Side-chain swaps in a nanobody against a HIT domain-containing protein

The target was a HIT domain-containing protein, shown here in whole or in part: MTTVFTRIINGELPGRFVYRDDEVVAFLTIEPLRYGHVLVVPVEEVDRWTDLSPALWARLNEVAQQVGVAVREAFGSARAGYIIAGFDVPHTHIHVFPTDRMSEYDFSRAMAMDATDPELMDDAANRIRAALGTDAEGRPQ

The starting nanobody, numbered sequentially along its chain: EVQLVESGGGLVQAGESLRLSCAASGSISSFYVVGWYRQPPGKQREGVAAIFGETIIDYAESVKGRFAISKANAKNTVYLQMNSLRPEDTAVYYCKVENMIHSYWGQGTQVTVSS

The two are predicted to dock like this:
């Protein structure tokens, strides 16, 4: 069975993309730690990041770094957080999010989908796209 | 947090049918994915069937044509209709709901198919 991320990448489920090319995508999680929480995801469905090819791993992290710069600038945070966990969706994904303190590294405190404000989610995506220089679908300009 | 409770398992003969139910303590329409997994004796847990959103359904090849997943959002319940059961379908069956970060599992219900 395919993963929820593959369904989002294929356009079968909705996603707020901030970056997109043929190998790597980045879209907002619907369960953010804070507004501006992005998932950086390879198009290829590989469960464990340790099984990615070296080239894809490098490309994934190039995009993650760009997203990290963008979220920090867009949200004025002290840091950009970086987490790989991978226990819930068997598809490699890097969490990149604006953060000001260690206590924010706690997925039990993430907002449920129905607790998020759709207008703030849209605004977050637009601010990150502007910082990355990508269009409304996350494609580089 | 959502709790999931599976029911409807049991001992059946090969060729018979069972219907599993999964009752959720919260709204299942709040999840991108609802599905069923199983763990055969001595093996890793494997996917059986999933609904993505409201209309996209995926099945493991081994159950396609015999099993049918459905959900009733108003009842916060997920179902698995299992027809033409085989001994190799013997497993603990688990309900799962998931979004992008959080997923929740039920405790499981045993299905045993004797030849």
């Amino acid at each position: 069975m395919t993963t929820v991320f593959t369904r989002i990448i294929n356009g079968e489920l909705p996603g707020r993309f901030v970056y997109r090319d043929d190998e790597v995508v980045a879209f907002l999680t619907i369960e953010p730690l804070r507004y501006g929480h992005v998932l950086v995801v390879p198009v290829e469905e590989v469960d464990r990041w340790t099984d990615l090819s070296p080239a894809l791993w490098a490309r994934l992290n190039e995009v993650a770094q760009q997203v990290g710069v963008a979220v920090r600038e867009a949200f004025g945070s002290a840091r950009a957080g970086y987490i790989i966990a991978g226990f819930d969706v068997p598809h490699t994904h890097i969490h990149v999010f604006p953060t000001d303190r260690m206590s924010e590294y706690d997925f039990s405190r993430a907002m449920a989908m129905d607790a998020t404000d759709p207008e703030l989610m849209d605004d977050a995506a637009n601010r990150i796209r502007a910082a990355l220089g990508t269009d409304a679908e996350g494609r580089p300009q | 947090e959502v709790q999931l409770v599976e029911s409807g398992g049991g001992l059946v003969q090969a060729g018979e049918s069972l219907r599993l139910s999964c009752a959720a303590s919260g709204s299942i329409s709040s999840f991108y994915v609802v599905g069923w997994y199983r763990q055969p004796p001595g093996k890793q847990r494997e996917g059986v069937a999933a609904i993505f959103g409201e209309t996209i359904i995926d099945y493991a090849e081994s159950v396609k044509g015999r099993f049918a997943i459905s959900k009733a959002n108003a009842k916060n319940t997920v179902y698995l209709q299992m027809n033409s059961l085989r001994p190799e379908d013997t497993a603990v069956y688990y309900c799962k709901v998931e979004n992008m970060i959080h997923s929740y599992w039920g405790q499981g219900t045993q299905v045993t198919v004797s030849s």

Nobody measured binding here; every structure and effect came from computational prediction.

1. The first trial put tyrosine in place of the binder's Met100, in CDR3. Computed binding was weaker than for the starting design, our initial reference. Methionine had nestled among the target's Phe5, Phe27, Thr29, Ile30 and Leu39. Tyrosine reached Val4 and Ile8 but lost Phe27, while the binder's Tyr32 let go of the target's Ile8 and Pro14. Perhaps a rigid ring suited this greasy pocket less well than a flexible chain.

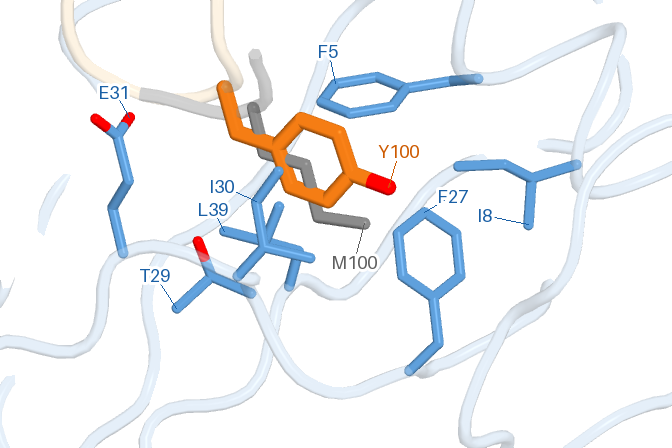
Tyrosine in place of Met100 near the target's Phe5, Phe27 and Ile30, with the old side chain gray, the new one orange and target residues blue. Dashes in these pictures mark polar contacts in a single prediction; some don't hold up in repeat predictions, and the text doesn't count them.

2. Next came threonine in place of Ile101. Versus the reference, this was probably about as good a binder. Isoleucine had touched the target's Thr29, Glu31, His95 and Phe107; threonine touched only Leu39. Those isoleucine contacts were apparently dispensable, but the reference stayed.

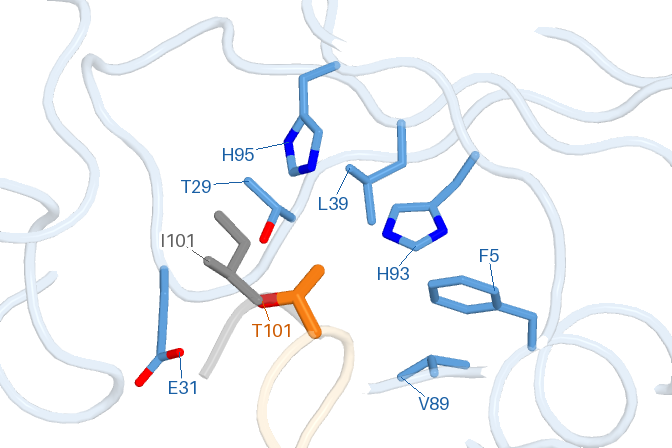
Threonine in place of Ile101, near the target's Thr29, Leu39 and His95.

3. With methionine in place of Glu98, also in CDR3, the predicted grip was tighter than before. Glutamate had only grazed the target's Val4, Asp88 and Val89, whereas methionine rested against Asp88. Removing a negative charge beside that acid plausibly outweighed the loss of hydrogen bonds from the binder's Lys96 and His102. This became the reference.

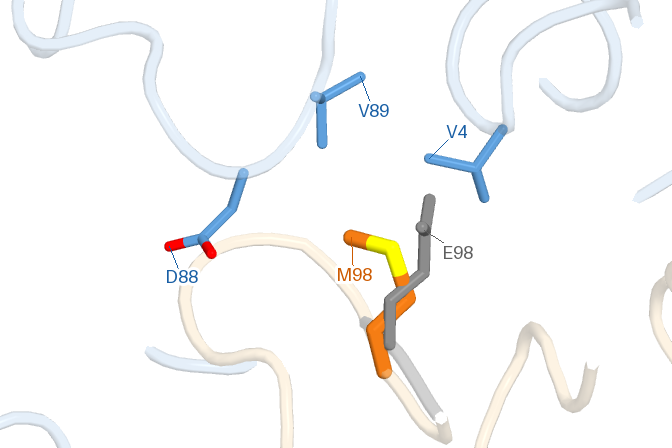
Methionine in place of Glu98, with the target's Val4, Asp88 and Val89.

4. Introduce glutamate in place of Asp58, in CDR2, with arginine in place of His102, in CDR3, and what you got was a predicted improvement. The longer acid kept the salt bridge to the target's Arg7 and added packing and hydrogen bonding with Thr2. Arginine gave up histidine's contacts with the target's Phe107 but paired its charge with Glu31. Either swap could have been responsible, and both were carried forward.

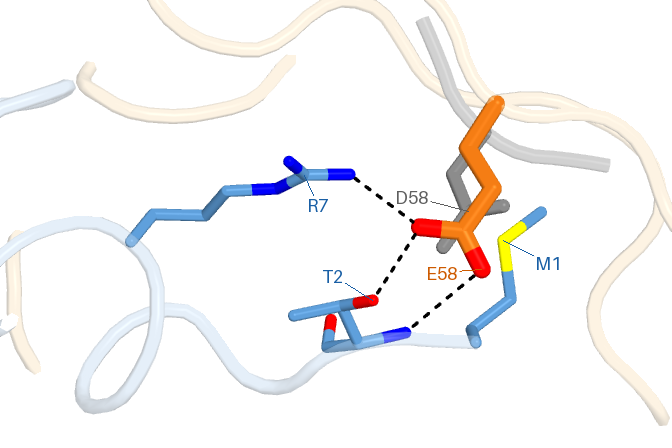
Glutamate in place of Asp58, with the target's Met1, Thr2 and Arg7.

5. This trial combined alanine in place of Tyr32, aspartate in place of Glu58 and glycine in place of Asn99. Basically, they pushed predicted binding sharply downward. Tyr32, in CDR1, had covered the target's Val4, Ile8, Leu13, Pro14 and Ile30, a nonpolar patch that alanine scarcely reached. Glycine lost asparagine's hold on the target's Ile30 and Glu31, while aspartate kept the Arg7 bridge. I suspected the missing ring, though no variant isolated it.

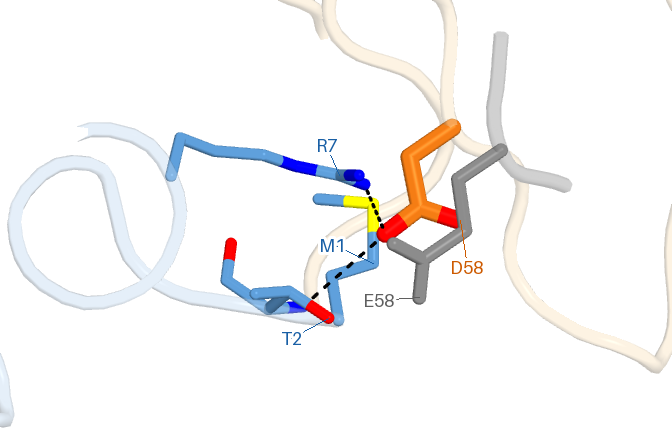
Aspartate in place of Glu58, with the target's Met1, Thr2 and Arg7.

6. The variant with threonine in place of Met100 and lysine in place of Ile101, modelled with the target, seemed a far weaker binder. No reliable pose emerged, so we had only the old contacts to reason from. Threonine may have underfilled methionine's pocket, and lysine may have brought a charge too near the target's Phe5 and Leu39.

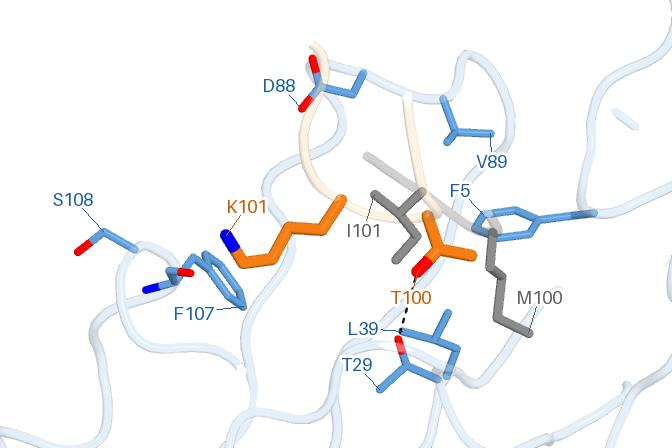
Threonine in place of Met100 and lysine in place of Ile101, near the target's Phe5, Thr29 and Leu39.

7. For phenylalanine in place of Ile56, serine in place of Glu58 and asparagine in place of Arg102, computed binding was much weaker. The variant's placement was uncertain. Ile56, in CDR2, had leaned on the target's Glu12, and the other swaps removed the charges that paired with its Arg7 and Glu31. Any of these changes could have mattered.

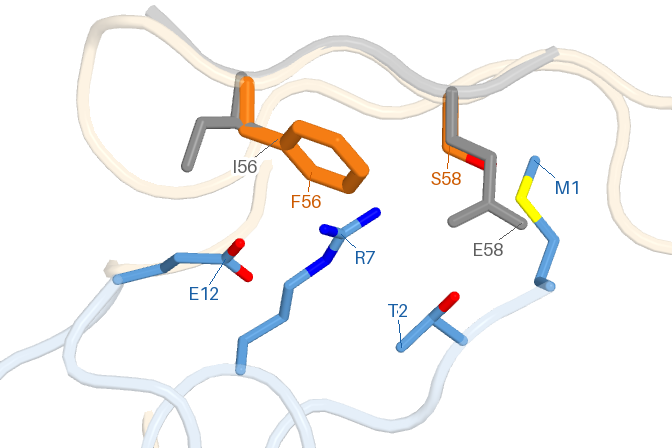
Serine in place of Glu58 and phenylalanine in place of Ile56, overlaid on the reference pose near the target's Arg7 and Glu12.

8. Then came arginine in place of Tyr104, at the end of CDR3. Against the reference, it was probably an equally good binder. Tyrosine had just brushed the target's Glu31, and arginine formed a salt bridge there. Perhaps that added little because the binder's Arg102 already paired with the same acid. The swap was not kept.

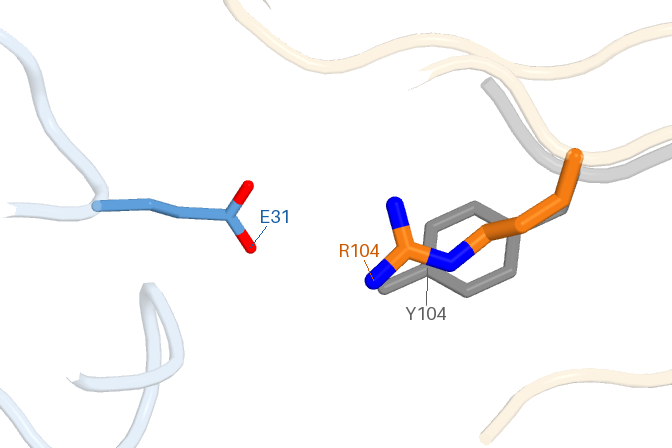
Arginine in place of Tyr104, with the target's Glu31.

9. With valine in place of Arg102, the predicted grip was far looser than before. The salt bridge to the target's Glu31 was no longer possible, and no trustworthy pose was found. Since histidine had served here without such a bridge, valine's short, branched shape may have mattered as well as its lack of charge.

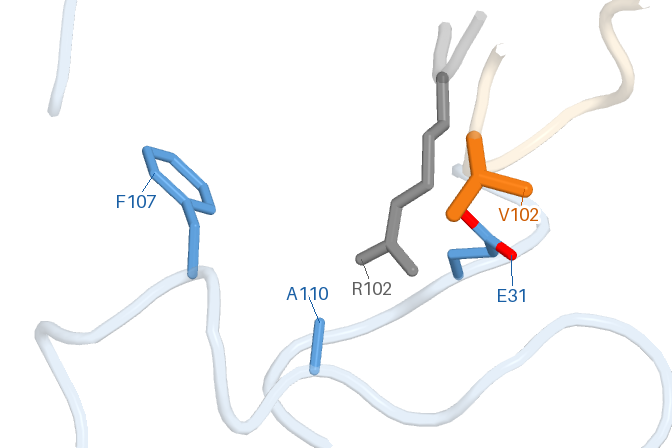
Valine in place of Arg102, overlaid on the reference pose near the target's Glu31, Phe107 and Ala110.

10. Introduce asparagine in place of Ile101, and you got no real shift in predicted binding. Packing against the target's Phe5, Leu39 and Asp88 gave way to hydrogen bonds with Thr29 and the backbone of Glu31. As with threonine, a modest polar side chain seemed acceptable here. Isoleucine stayed.

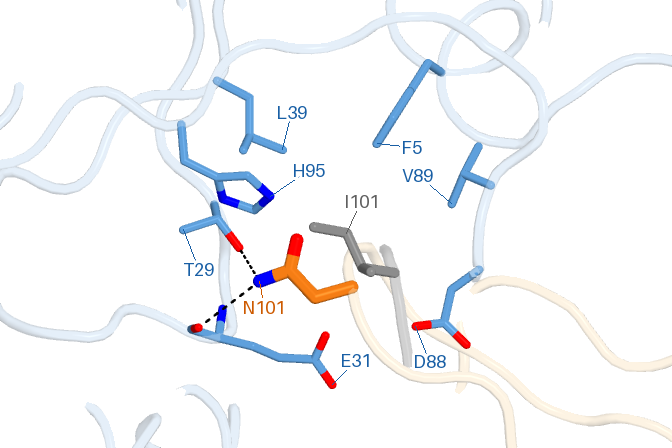
Asparagine in place of Ile101, near the target's Thr29, Glu31 and Leu39.

11. This trial brought proline in place of Ser30, alanine in place of Asn99 and phenylalanine in place of Arg102. Together they pushed predicted binding upward. Proline, in CDR1, settled against the target's Met113, which serine had hardly reached. Alanine also met Met113, while giving up asparagine's hydrogen bond to Glu31. Phenylalanine exchanged the salt bridge for a backbone hydrogen bond to the target's Glu31 and packing against Glu31, Phe107 and Ala110. Broader nonpolar contact was a plausible cause, with no single swap earning the credit. This became the reference.

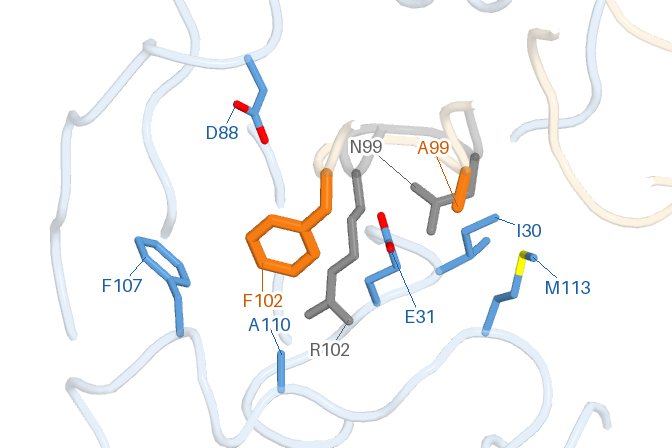
Phenylalanine in place of Arg102 and alanine in place of Asn99, near the target's Glu31, Phe107 and Met113.

12. Modelled with lysine in place of Pro30, threonine in place of Ala99 and glycine in place of Phe102, the nanobody seemed a much weaker binder. Its position could not be pinned down. Glycine left no side chain to cover the target's Phe107 and Ala110, and the other swaps may have disturbed the packing on Met113.

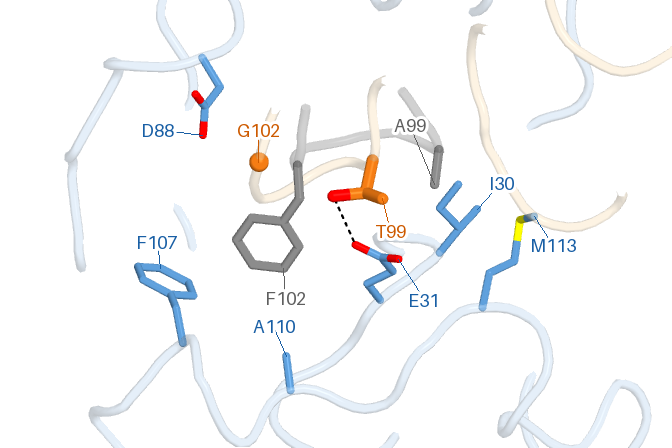
Glycine in place of Phe102 and threonine in place of Ala99, near the target's Phe107, Ala110 and Met113.

13. For phenylalanine in place of Glu58, computed binding was far weaker, with no dependable pose. A nonpolar ring could reproduce neither the salt bridge to the target's Arg7 nor the side-chain hydrogen bonding with Thr2. Both aspartate and glutamate had made that bridge, so this lone swap suggested that an acid belonged here.

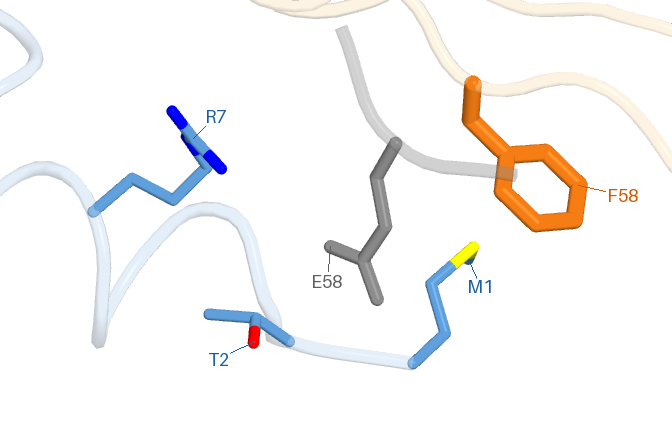
Phenylalanine in place of Glu58, with the target's Met1, Thr2 and Arg7.

14. Next were phenylalanine in place of Ala99, tyrosine in place of Met100 and aspartate in place of Ser103. Versus the reference, this was probably a much weaker binder, and its pose was unresolved. Adjacent rings may have crowded CDR3, and tyrosine alone had already fared worse. Aspartate also put an acid where serine's backbone had bonded to the target's Asp88, inviting repulsion.

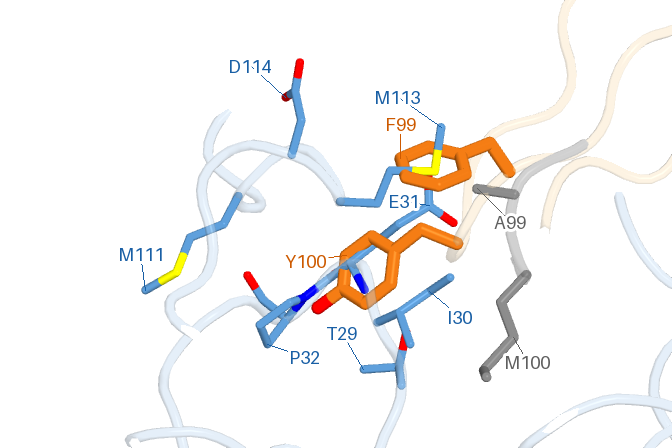
Tyrosine in place of Met100 and phenylalanine in place of Ala99, overlaid on the reference pose near the target's Ile30, Glu31 and Met113.

15. With proline in place of Phe52 and glutamine in place of Phe102, the predicted grip was much looser. No convincing complex formed. Phe52, in CDR2, had lain against the target's Arg7 and Leu13, and Phe102 against its Glu31, Phe107 and Ala110. Losing either ring could have hurt, and proline may also have distorted the loop.

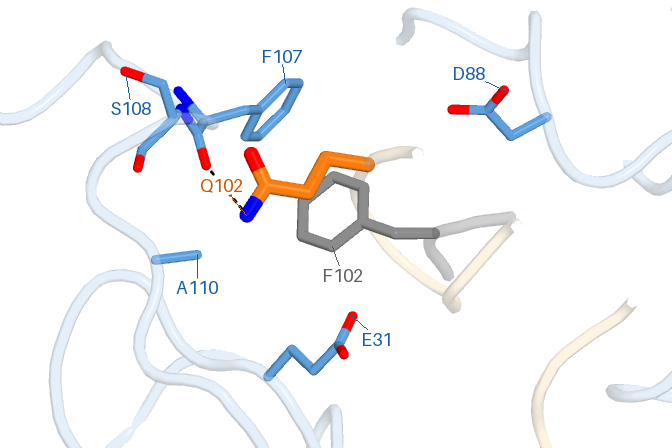
Glutamine in place of Phe102, near the target's Glu31, Phe107 and Ala110.

16. Introduce leucine in place of Ile56, isoleucine in place of Met98 and phenylalanine in place of Ile101, and you got a steep predicted decline. Those binder positions had touched, respectively, the target's Glu12, its Val4 and Val89, and its Phe5, Glu31 and Leu39. All stayed nonpolar, so shape was a possible culprit, but without a credible pose the contacts could not explain the result.

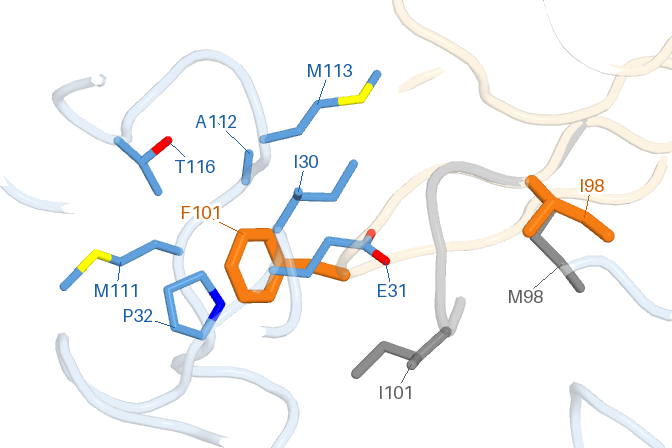
Phenylalanine in place of Ile101 and isoleucine in place of Met98, overlaid on the reference pose near the target's Ile30, Glu31 and Met113.

The best design was therefore the one from trial 11, carrying Pro30, Glu58, Met98, Ala99 and Phe102. It had a confidently modelled interface and far better predicted binding than the start.

Its sequence was: EVQLVESGGGLVQAGESLRLSCAASGSISPFYVVGWYRQPPGKQREGVAAIFGETIIEYAESVKGRFAISKANAKNTVYLQMNSLRPEDTAVYYCKVMAMIFSYWGQGTQVTVSS

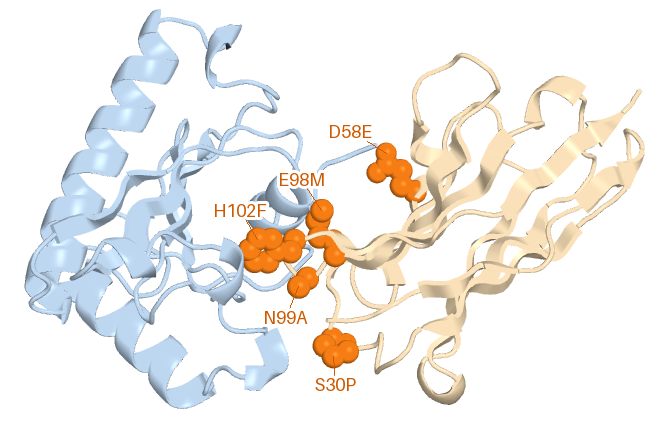
The final complex, with the target pale blue, the binder pale orange and side chains that differ from the start as orange spheres.

So what did this target want? The predictions favored nonpolar coverage: the binder's Tyr32 over the patch around the target's Ile8 and Pro14, Phe52 against Leu13, and flexible Met100 in the pocket by Phe27 and Leu39. They favored an acid at binder position 58, facing the target's Arg7, and methionine over glutamate at 98, near its Asp88. Binder position 102 did well with a large side chain bearing a flat group, and the best design combined phenylalanine there with compact residues at 30 and 99 against the target's Met113. Position 101 tolerated modest polar residues, and an extra salt bridge from 104 brought no evident gain.

The clearest things to avoid, by these predictions, were tyrosine at binder position 100, phenylalanine at 58 and valine at 102. Removing the rings at 32 or 52, or adding bulk at 99 or 101, also looked risky, though those swaps were tested only alongside others.